# Side-chain substitutions in a minibinder against a Rap1a immunity protein domain

The binder covers one face of a glycine-rich helix in the target, a Rap1a immunity protein domain-containing protein from Methylobacterium. Glycines and alanines leave this face low in relief, with aromatic side chains alongside it and valines and an arginine toward one end. The binder is a 69-residue minibinder with two helices, which at the outset also touches the target's hydrophobic N-terminal segment. All structures and binding outcomes here come from computational prediction, and none has been measured experimentally.

Target sequence: MTPKLYLLACSVAVLTAVPAHGQSGNVGGFGWTKCTEFDAFVGVPQGRTAILGWAMGFMSGVNVVTTARDRSFRDLSGLNADLVIGSIRAFCDAHPDASVVSAVEALQITRPVRPFIQ

Starting binder sequence: SLEDLKFAEKQKKEAEKQLEKKIKELIDKLKNDPDISPDEITNMLEQIFSYYGMIDRLELMYEYFKSQL

The two are predicted to dock like this:
């Protein structure tokens, strides 16, 4: 197996390993990572990349709907990896029985609401 | 409302198409670019995970709108 084929197989395996476990009445995803597991999960670069990407996409998904319904969105500019991860960590430290999705929802409501102008 | 439900479903399916496209782009890049940097791979993976996050959010909104019918 050449190095390129190995990297391809690993990348596909990681991407297709989307949330087969931990789904108790939900569709699952990285956001359902338990707060007690958060530090271990982001302790490796791949986990950090997954949570950061997932969180930004999750918050953007709300904006897709609110732009269409209310012509408004929560401004996500100014968020960077350190701010997002730090916000999730702080929420999880305070709510160890929660999941990352709750932390990301709490982060999103702190963002300014702005009118969508087009 | 039924309009909100249909909109969420449409947006979810569009995001799923973009996810598939981005996965294919990463696979093609890995096969064809022996010099791809770890930073570029990380950036492409972050974009892919962003689509997973958007799809999860849209699924939650779909289920919410469905429950209101």
């Amino acid at each position: 197996m050449t190095p390129k084929l190995y990297l391809l197989a690993c990348s596909v395996a990681v991407l297709t390993a989307v949330p087969a476990h931990g789904q108790s009445g939900n569709v699952g995803g990285f956001g359902w990572t338990k707060c007690t597991e958060f530090d271990a999960f982001v302790g490796v670069p791949q986990g950090r990349t997954a949570i950061l990407g997932w969180a930004m996409g999750f918050m953007s998904g709300v904006n897709v709907v609110t732009t269409a319904r209310d012509r408004s969105f929560r401004d996500l500019s100014g968020l960077n990896a350190d701010l997002v991860i730090g916000s999730i960590r702080a929420f999880c430290d305070a709510h160890p029985d929660a999941s990352v999705v709750s932390a990301v929802e709490a982060l999103q409501i702190t963002r300014p609401v702005r009118p969508f102008i087009q | 409302s039924l309009e909100d439900l249909k909109f969420a479903e449409k947006q979810k399916k569009e995001a799923e198409k973009q996810l598939e496209k981005k996965i294919k782009e990463l696979i093609d890049k890995l096969k064809n670019d022996p010099d791809i940097s770890p930073d570029e791979i990380t950036n492409m993976l972050e974009q892919i995970f962003s689509y997973y996050g958007m799809i999860d959010r849209l699924e939650l909104m779909y289920e919410y709108f469905k429950s209101q019918l």

Each trial makes its substitutions in the template, the best design up to that point, and is judged against it.

## 1. Phe49Ile

The Phe49Ile variant is predicted to bind the target far worse. In the template, binder Phe49, on the second helix, lies against the target's Leu15, Phe30, Thr49, Ala50 and Gly53, whereas the variant has no reliable modelled placement. A short, β-branched side chain probably cannot cover this shallow patch as a flat ring does. Phe49 stays.

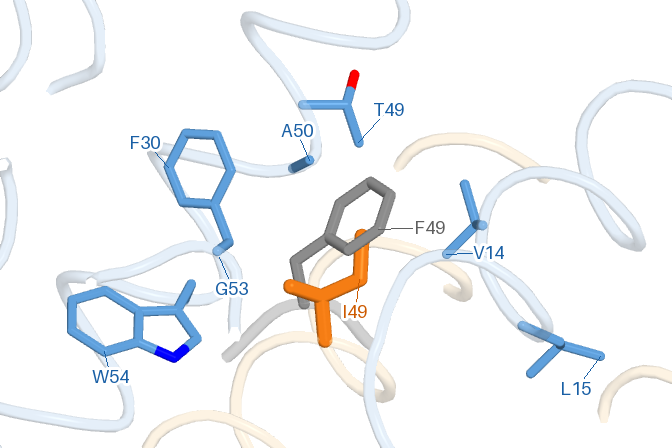
Phe49Ile beside target Leu15, Phe30, Thr49, Ala50 and Gly53, with the old side chain gray, the new one orange and target residues blue. These views use one predicted model apiece and draw its polar contacts as dashes; the text follows the consensus of the predictions, so the two can differ.

## 2. Phe7Leu

The binder is altered by Phe7Leu, and its predicted grip is greatly loosened. Phe7, on the binder's first helix, rests against target Val64 and Ala68; with leucine, the model cannot settle on a bound arrangement. Leucine is also hydrophobic, so the difficulty may be its shorter reach or forked shape. The template is unchanged.

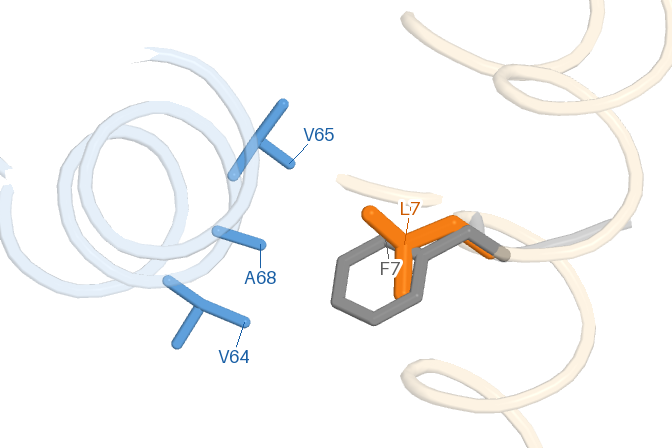
Phe7Leu, superimposed on the template's pose, with target Val64, Val65 and Ala68.

## 3. Phe65Met

In terms of predicted binding, Phe65Met is a large step backward. Binder Phe65, near the end of the second helix, only grazes target Val65 and Arg69, yet the variant cannot be placed with confidence. Such light contacts do not explain the loss, and the substitution is dropped.

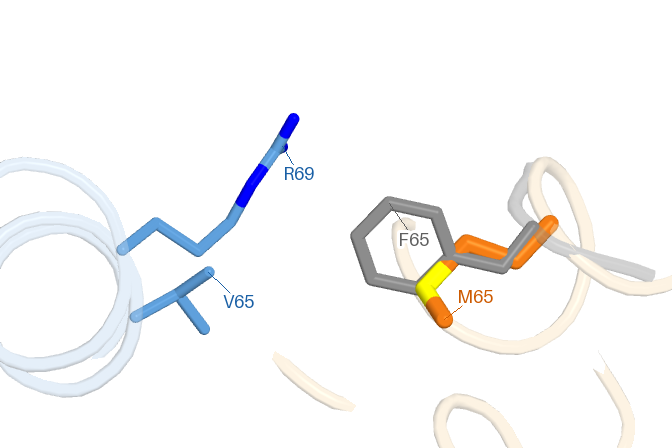
Phe65Met, overlaid on the template's pose, with target Val65 and Arg69.

## 4. Gln11Glu/Ile27Leu/Leu45Lys/Gly53Ala

If Gln11Glu/Ile27Leu/Leu45Lys/Gly53Ala were made, binding would be expected to suffer badly. In the template, binder Gln11 meets target Val64, Ile27 meets target Val12, and Leu45 meets target Leu15. The binder's Gly53 skims target Trp54, Gly57 and Phe58. No dependable complex emerges for the variant. New charges beside nonpolar groups, or an added methyl where the helices approach, could each be responsible, and none of the set is kept.

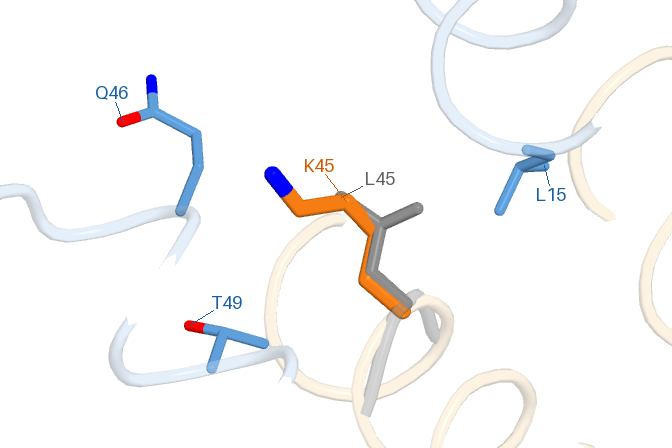
Leu45Lys, superimposed on the template's pose, with target Leu15, Gln46 and Thr49.

## 5. Phe7Leu/Ile27Tyr/Lys31Arg/Leu60Trp

One would expect the Phe7Leu/Ile27Tyr/Lys31Arg/Leu60Trp variant to bind much more weakly than the template. Besides the contacts of Phe7 and Ile27, it alters that of binder Leu60 with target Trp32 and Phe58; binder Lys31 has no lasting contact. The variant's position is again uncertain. Phe7Leu alone has this effect, so little can be learned about its companions, and the template stands.

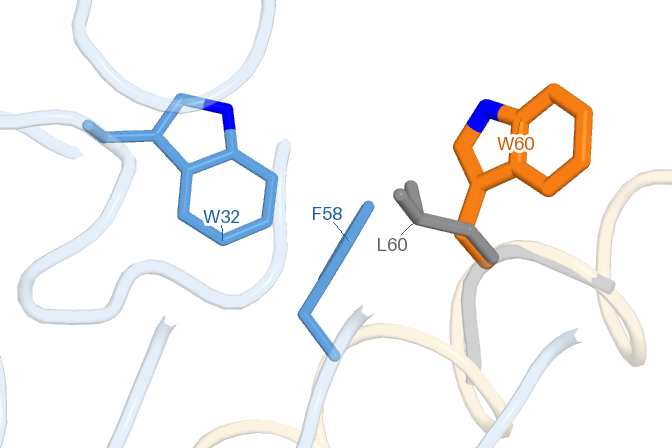
Leu60Trp, overlaid on the template's pose, with target Trp32 and Phe58.

## 6. Arg57Tyr

The Arg57Tyr variant is predicted to bind the target far better. Binder Arg57, on the second helix, lies over target Phe58, Gly61 and Val62 and forms a salt bridge with target Glu105. Tyrosine gives up the bridge, retains the other contacts and extends to target Val65, while binder Met54 and Met61 lose their hold on target Val64 and Val65, respectively. An uncharged ring probably suits this nonpolar floor, left open by glycine, well enough to outweigh the ion pair. This variant becomes the template.

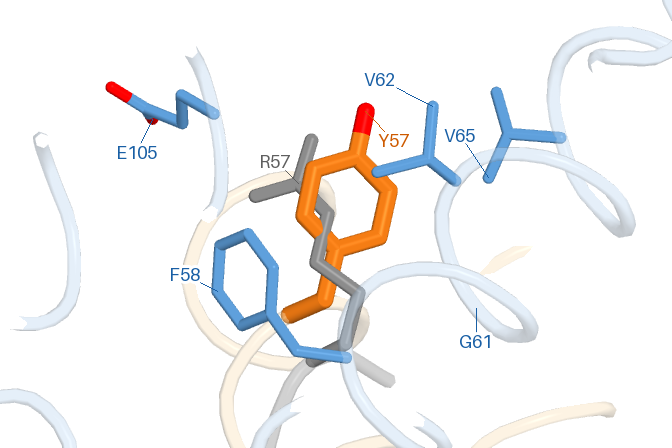
Arg57Tyr with target Phe58, Gly61, Val62, Val65 and Glu105.

## 7. Gln11Glu/Lys24Asn/Tyr57Glu

The binder is altered by Gln11Glu/Lys24Asn/Tyr57Glu, which sharply loosens its modelled grip. Binder position 11 still touches target Val64, and position 24 remains without a stable partner. Glu57 stays over target Phe58, Gly61 and Val62 but no longer reaches target Val65, which binder Met61 regains. A carboxylate on nonpolar surface is a plausible cause, though this trial does not isolate it. The template is retained.

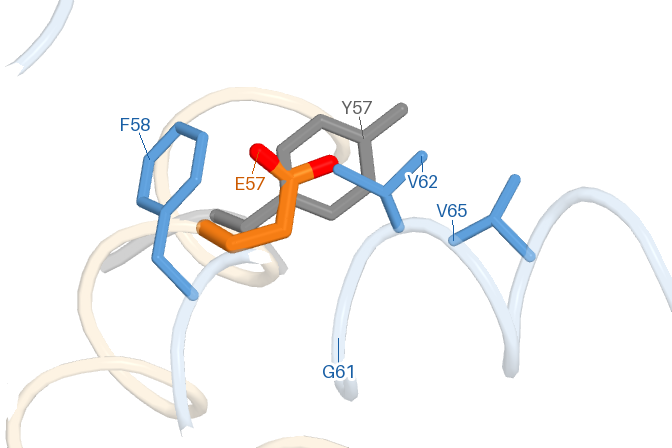
Tyr57Glu with target Phe58, Gly61, Val62 and Val65.

## 8. Phe49Tyr

In terms of predicted binding, Phe49Tyr is a step backward. Either ring contacts target Val14, Phe30, Thr49, Ala50 and Gly53, but the variant loses a backbone hydrogen bond between binder Ser50 and target Gly53. In this setting, the added hydroxyl may shift the helix enough to disturb that close approach. The substitution is not adopted here.

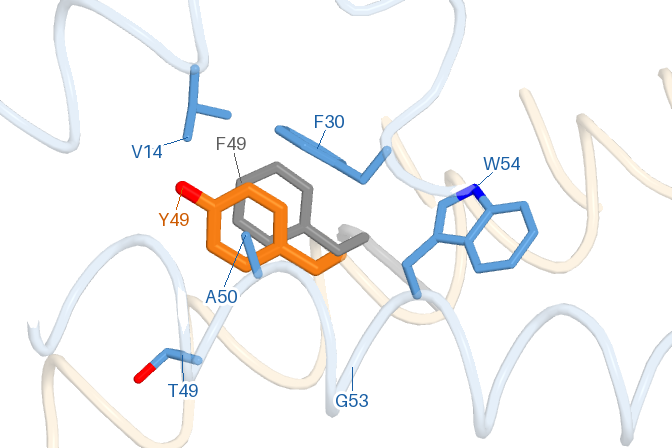
Phe49Tyr with target Val14, Phe30, Thr49, Ala50 and Gly53.

## 9. Pro34Leu/Glu46Ala/Met61Leu

Were Pro34Leu/Glu46Ala/Met61Leu made, binding is predicted to be severely compromised. Position 34, in the binder's loop, keeps its backbone hydrogen bond to target Lys4. Ala46 only brushes target Thr49, against which glutamate rested, while Leu61 sits more firmly on target Val65 than methionine did. Elsewhere, binder Phe7 and Gln11 leave target Val64, and the bond from binder Ser50 to target Gly53 disappears. These scattered losses suggest a shifted binder without identifying a cause, and the set is discarded.

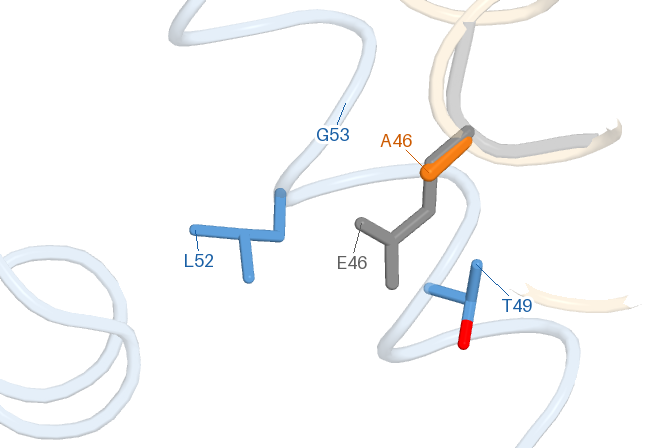
Glu46Ala with target Thr49, Leu52 and Gly53.

## 10. Glu46His/Phe49Leu/Leu60Trp

The Glu46His/Phe49Leu/Leu60Trp variant would be expected to bind far more weakly than the template. The original side chains meet the target at Thr49, at the patch around Phe30, and at Trp32 and Phe58, respectively; their replacements yield no trustworthy bound structure. Losing the ring at binder position 49 recalls trial 1, although the other substitutions may contribute. Nothing is carried forward.

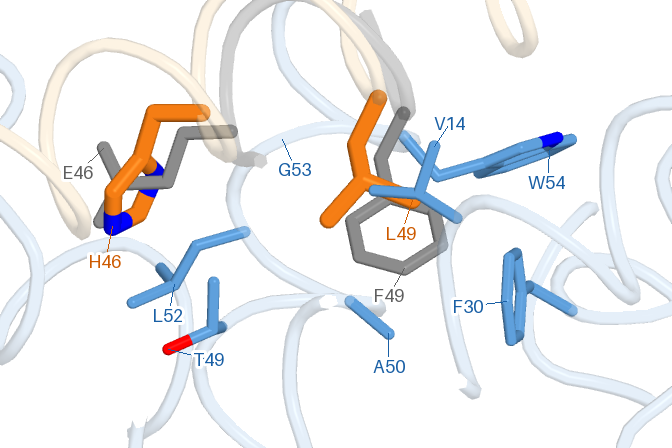
Phe49Leu and Glu46His with target Val14, Phe30, Thr49, Ala50, Leu52 and Gly53.

## 11. Tyr57Glu

The Tyr57Glu variant is predicted to bind the target far worse. As in trial 7, glutamate touches target Phe58, Gly61 and Val62 but misses Val65, and contacts with the target's N-terminal segment also rearrange. This substitution therefore suffices for a large loss. Its carboxylate is probably costly to bury and may be repelled by target Glu105. Tyrosine, favored over both charged residues tried here, stays.

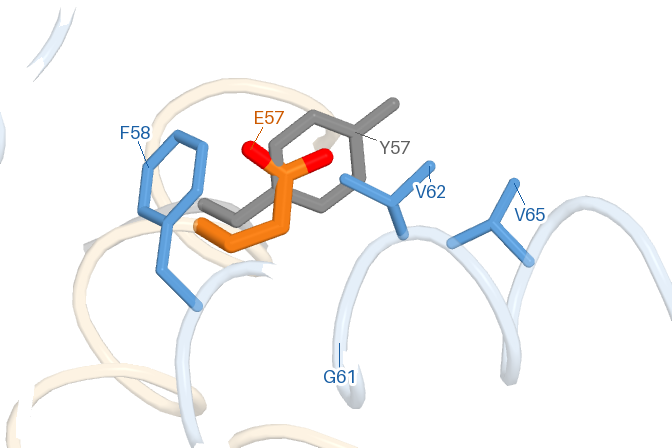
Tyr57Glu with target Phe58, Gly61, Val62 and Val65.

## 12. Glu46Ile/Phe49Tyr/Ser50Gly/Tyr52Met

The binder is altered by Glu46Ile/Phe49Tyr/Ser50Gly/Tyr52Met, and its predicted grip tightens. Binder Ile46 lightly touches target Thr49, Leu52 and Gly53. Tyr49 covers phenylalanine's patch except for target Val14, and binder Gly50 preserves the backbone hydrogen bond to target Gly53. Met52 keeps target His21 but releases Val18, while binder Ile23 and Leu30 lose target Leu15 and Leu8.

Since Phe49Tyr alone is unfavorable, its companions appear to offset or remove its cost. Glycine might let the helices sit close despite the hydroxyl, but no single substitution can be credited. All four enter the template.

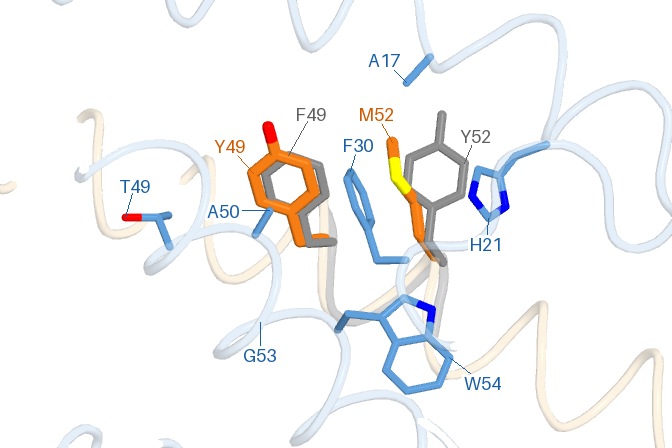
Phe49Tyr and Tyr52Met with target His21, Phe30, Thr49, Ala50 and Gly53.

## 13. Ile23Tyr/Pro34Asp/Met52Val/Leu60Trp

For predicted binding, Ile23Tyr/Pro34Asp/Met52Val/Leu60Trp is a setback. Binder position 23 trades target Val14 and Val18 for Leu15, Asp34 grazes target Lys4, and Val52 has only a faint version of methionine's contact with target His21. Trp60 adds target Val101 to Trp32 and Phe58, but binder Asp56 loses its contact with that Trp32. The indole may crowd its neighbor, although its effect is not isolated. The template is unchanged.

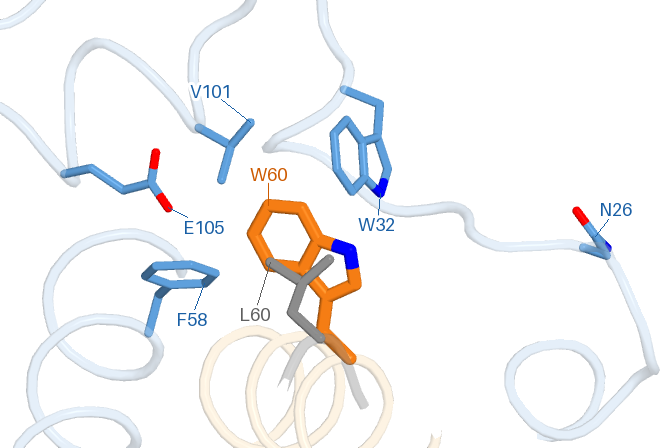
Leu60Trp with target Trp32, Phe58, Val101 and Glu105.

## 14. Leu19Phe/Asp56Glu/Leu60Lys/Met61Trp

With Leu19Phe/Asp56Glu/Leu60Lys/Met61Trp, binding would be expected to be heavily compromised. Binder position 19 stays clear of the target. Glu56 retains aspartate's hydrogen bond to target Trp54 but loses target Trp32, and Lys60 abandons target Trp32 and Phe58 for a salt bridge with Glu105. Binder Trp61 lies against target Val65 and Arg69, where methionine merely skimmed the valine. The new contacts probably fail to repay the uncovering of the aromatic patch, and the set is rejected.

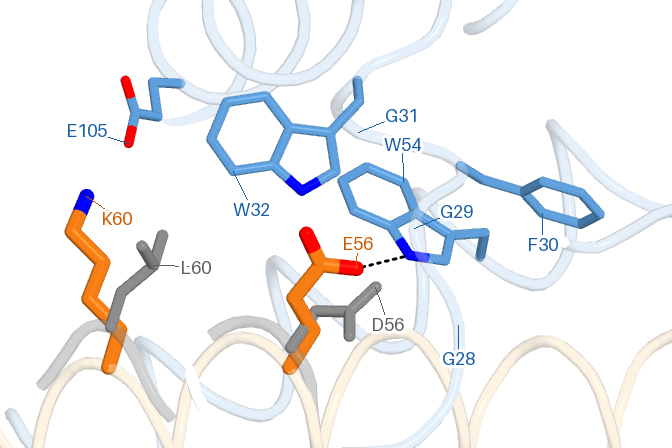
Asp56Glu and Leu60Lys with target Phe30, Trp32, Trp54 and Glu105.

## 15. Phe7Met/Lys21Ile/Leu60Ile

One would expect the Phe7Met/Lys21Ile/Leu60Ile variant to bind more tightly than the template. Binder Met7 keeps target Val65 and Ala68 and exchanges Val64 for Arg69, against which binder Asp4 now also rests. Ile60 preserves leucine's contacts with target Trp32 and Phe58, and position 21 has no persistent contact before or after. Methionine's long, flexible chain may supply reach that leucine lacks at position 7, but the gain belongs to the set, which becomes the template.

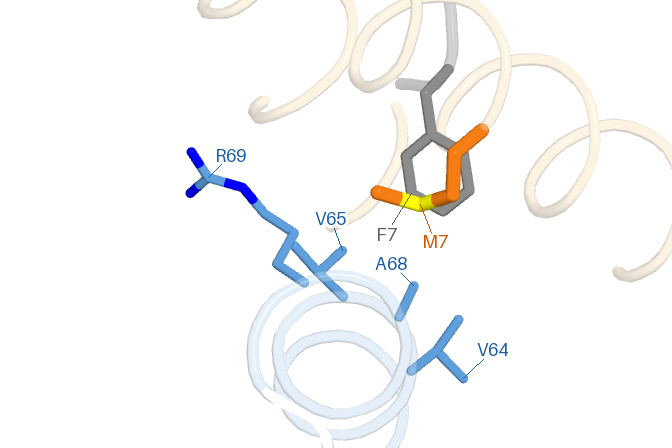
Phe7Met with target Val64, Val65, Ala68 and Arg69.

## 16. Asp4Glu/Ile46Val/Met54Lys/Phe65Ile

The Asp4Glu/Ile46Val/Met54Lys/Phe65Ile variant is predicted to bind the target far worse. Binder Glu4 keeps the salt bridge to target Arg69 without aspartate's close packing, while Ile65 only skims that arginine, on which phenylalanine rested, and binder Met7 loses it. Val46 no longer brushes target Leu52. Binder Lys54 retains the backbone hydrogen bond to target Gly57 but lies against that glycine instead of Ser60 and Gly61. Looser packing around the arginine and a charge against the helix face are both plausible causes. The template stands.

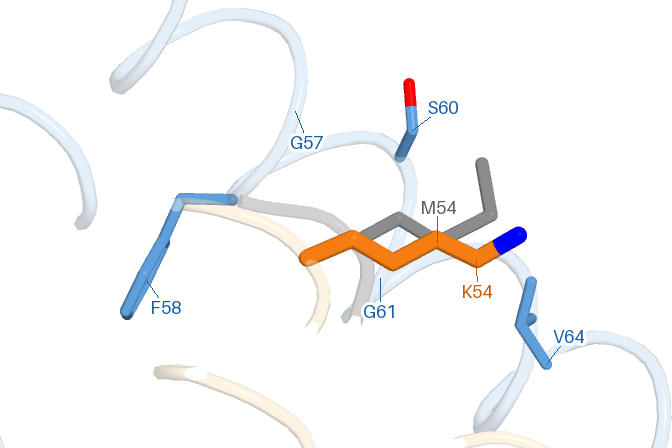
Met54Lys with target Gly57, Phe58, Ser60, Gly61 and Val64.

## The resulting design and what the target favors

The best design is that of trial 15, which has a confidently modelled interface and is predicted to bind far better than the starting binder. It carries Phe7Met/Lys21Ile/Glu46Ile/Phe49Tyr/Ser50Gly/Tyr52Met/Arg57Tyr/Leu60Ile.

Final binder sequence: SLEDLKMAEKQKKEAEKQLEIKIKELIDKLKNDPDISPDEITNMLIQIYGYMGMIDYLEIMYEYFKSQL

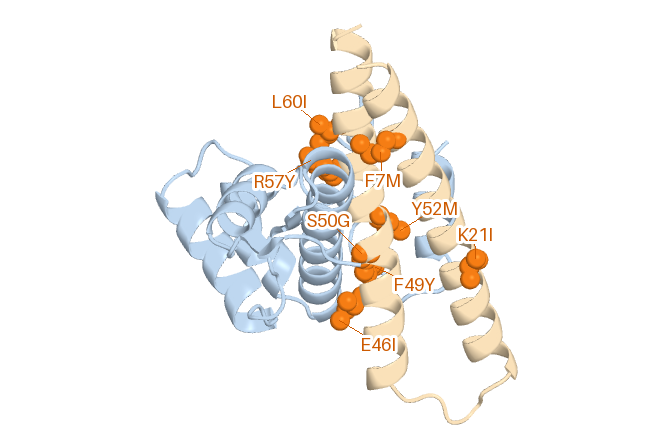
The final complex, with the target pale blue, the binder pale orange and side chains that differ from the start as orange spheres.

The predictions favor a binder helix lying close along the target's glycine-rich face, with backbone hydrogen bonds from binder positions 50 and 54 to target Gly53 and Gly57. The clearest preferences are for aromatic rings at binder position 57, over target Phe58, Gly61, Val62 and Val65, and at position 49, beside target Phe30. At 49, phenylalanine is favored as a lone choice, and tyrosine prevails only with changes at neighboring positions.

Less isolated evidence favors leucine or isoleucine at binder position 60 against target Trp32 and Phe58, methionine at 54, and aspartate at 56 for the hydrogen bond to target Trp54. Around target Val64, Val65, Ala68 and Arg69, the preferred binder offers Asp4 for a salt bridge, methionine or phenylalanine at 7, Gln11, Met61 and Phe65.

The predictions disfavor aliphatic replacements at binder position 49, leucine at 7, loss of the ring at 65 and charge at 57. They also argue against trading nonpolar coverage for a salt bridge to target Glu105.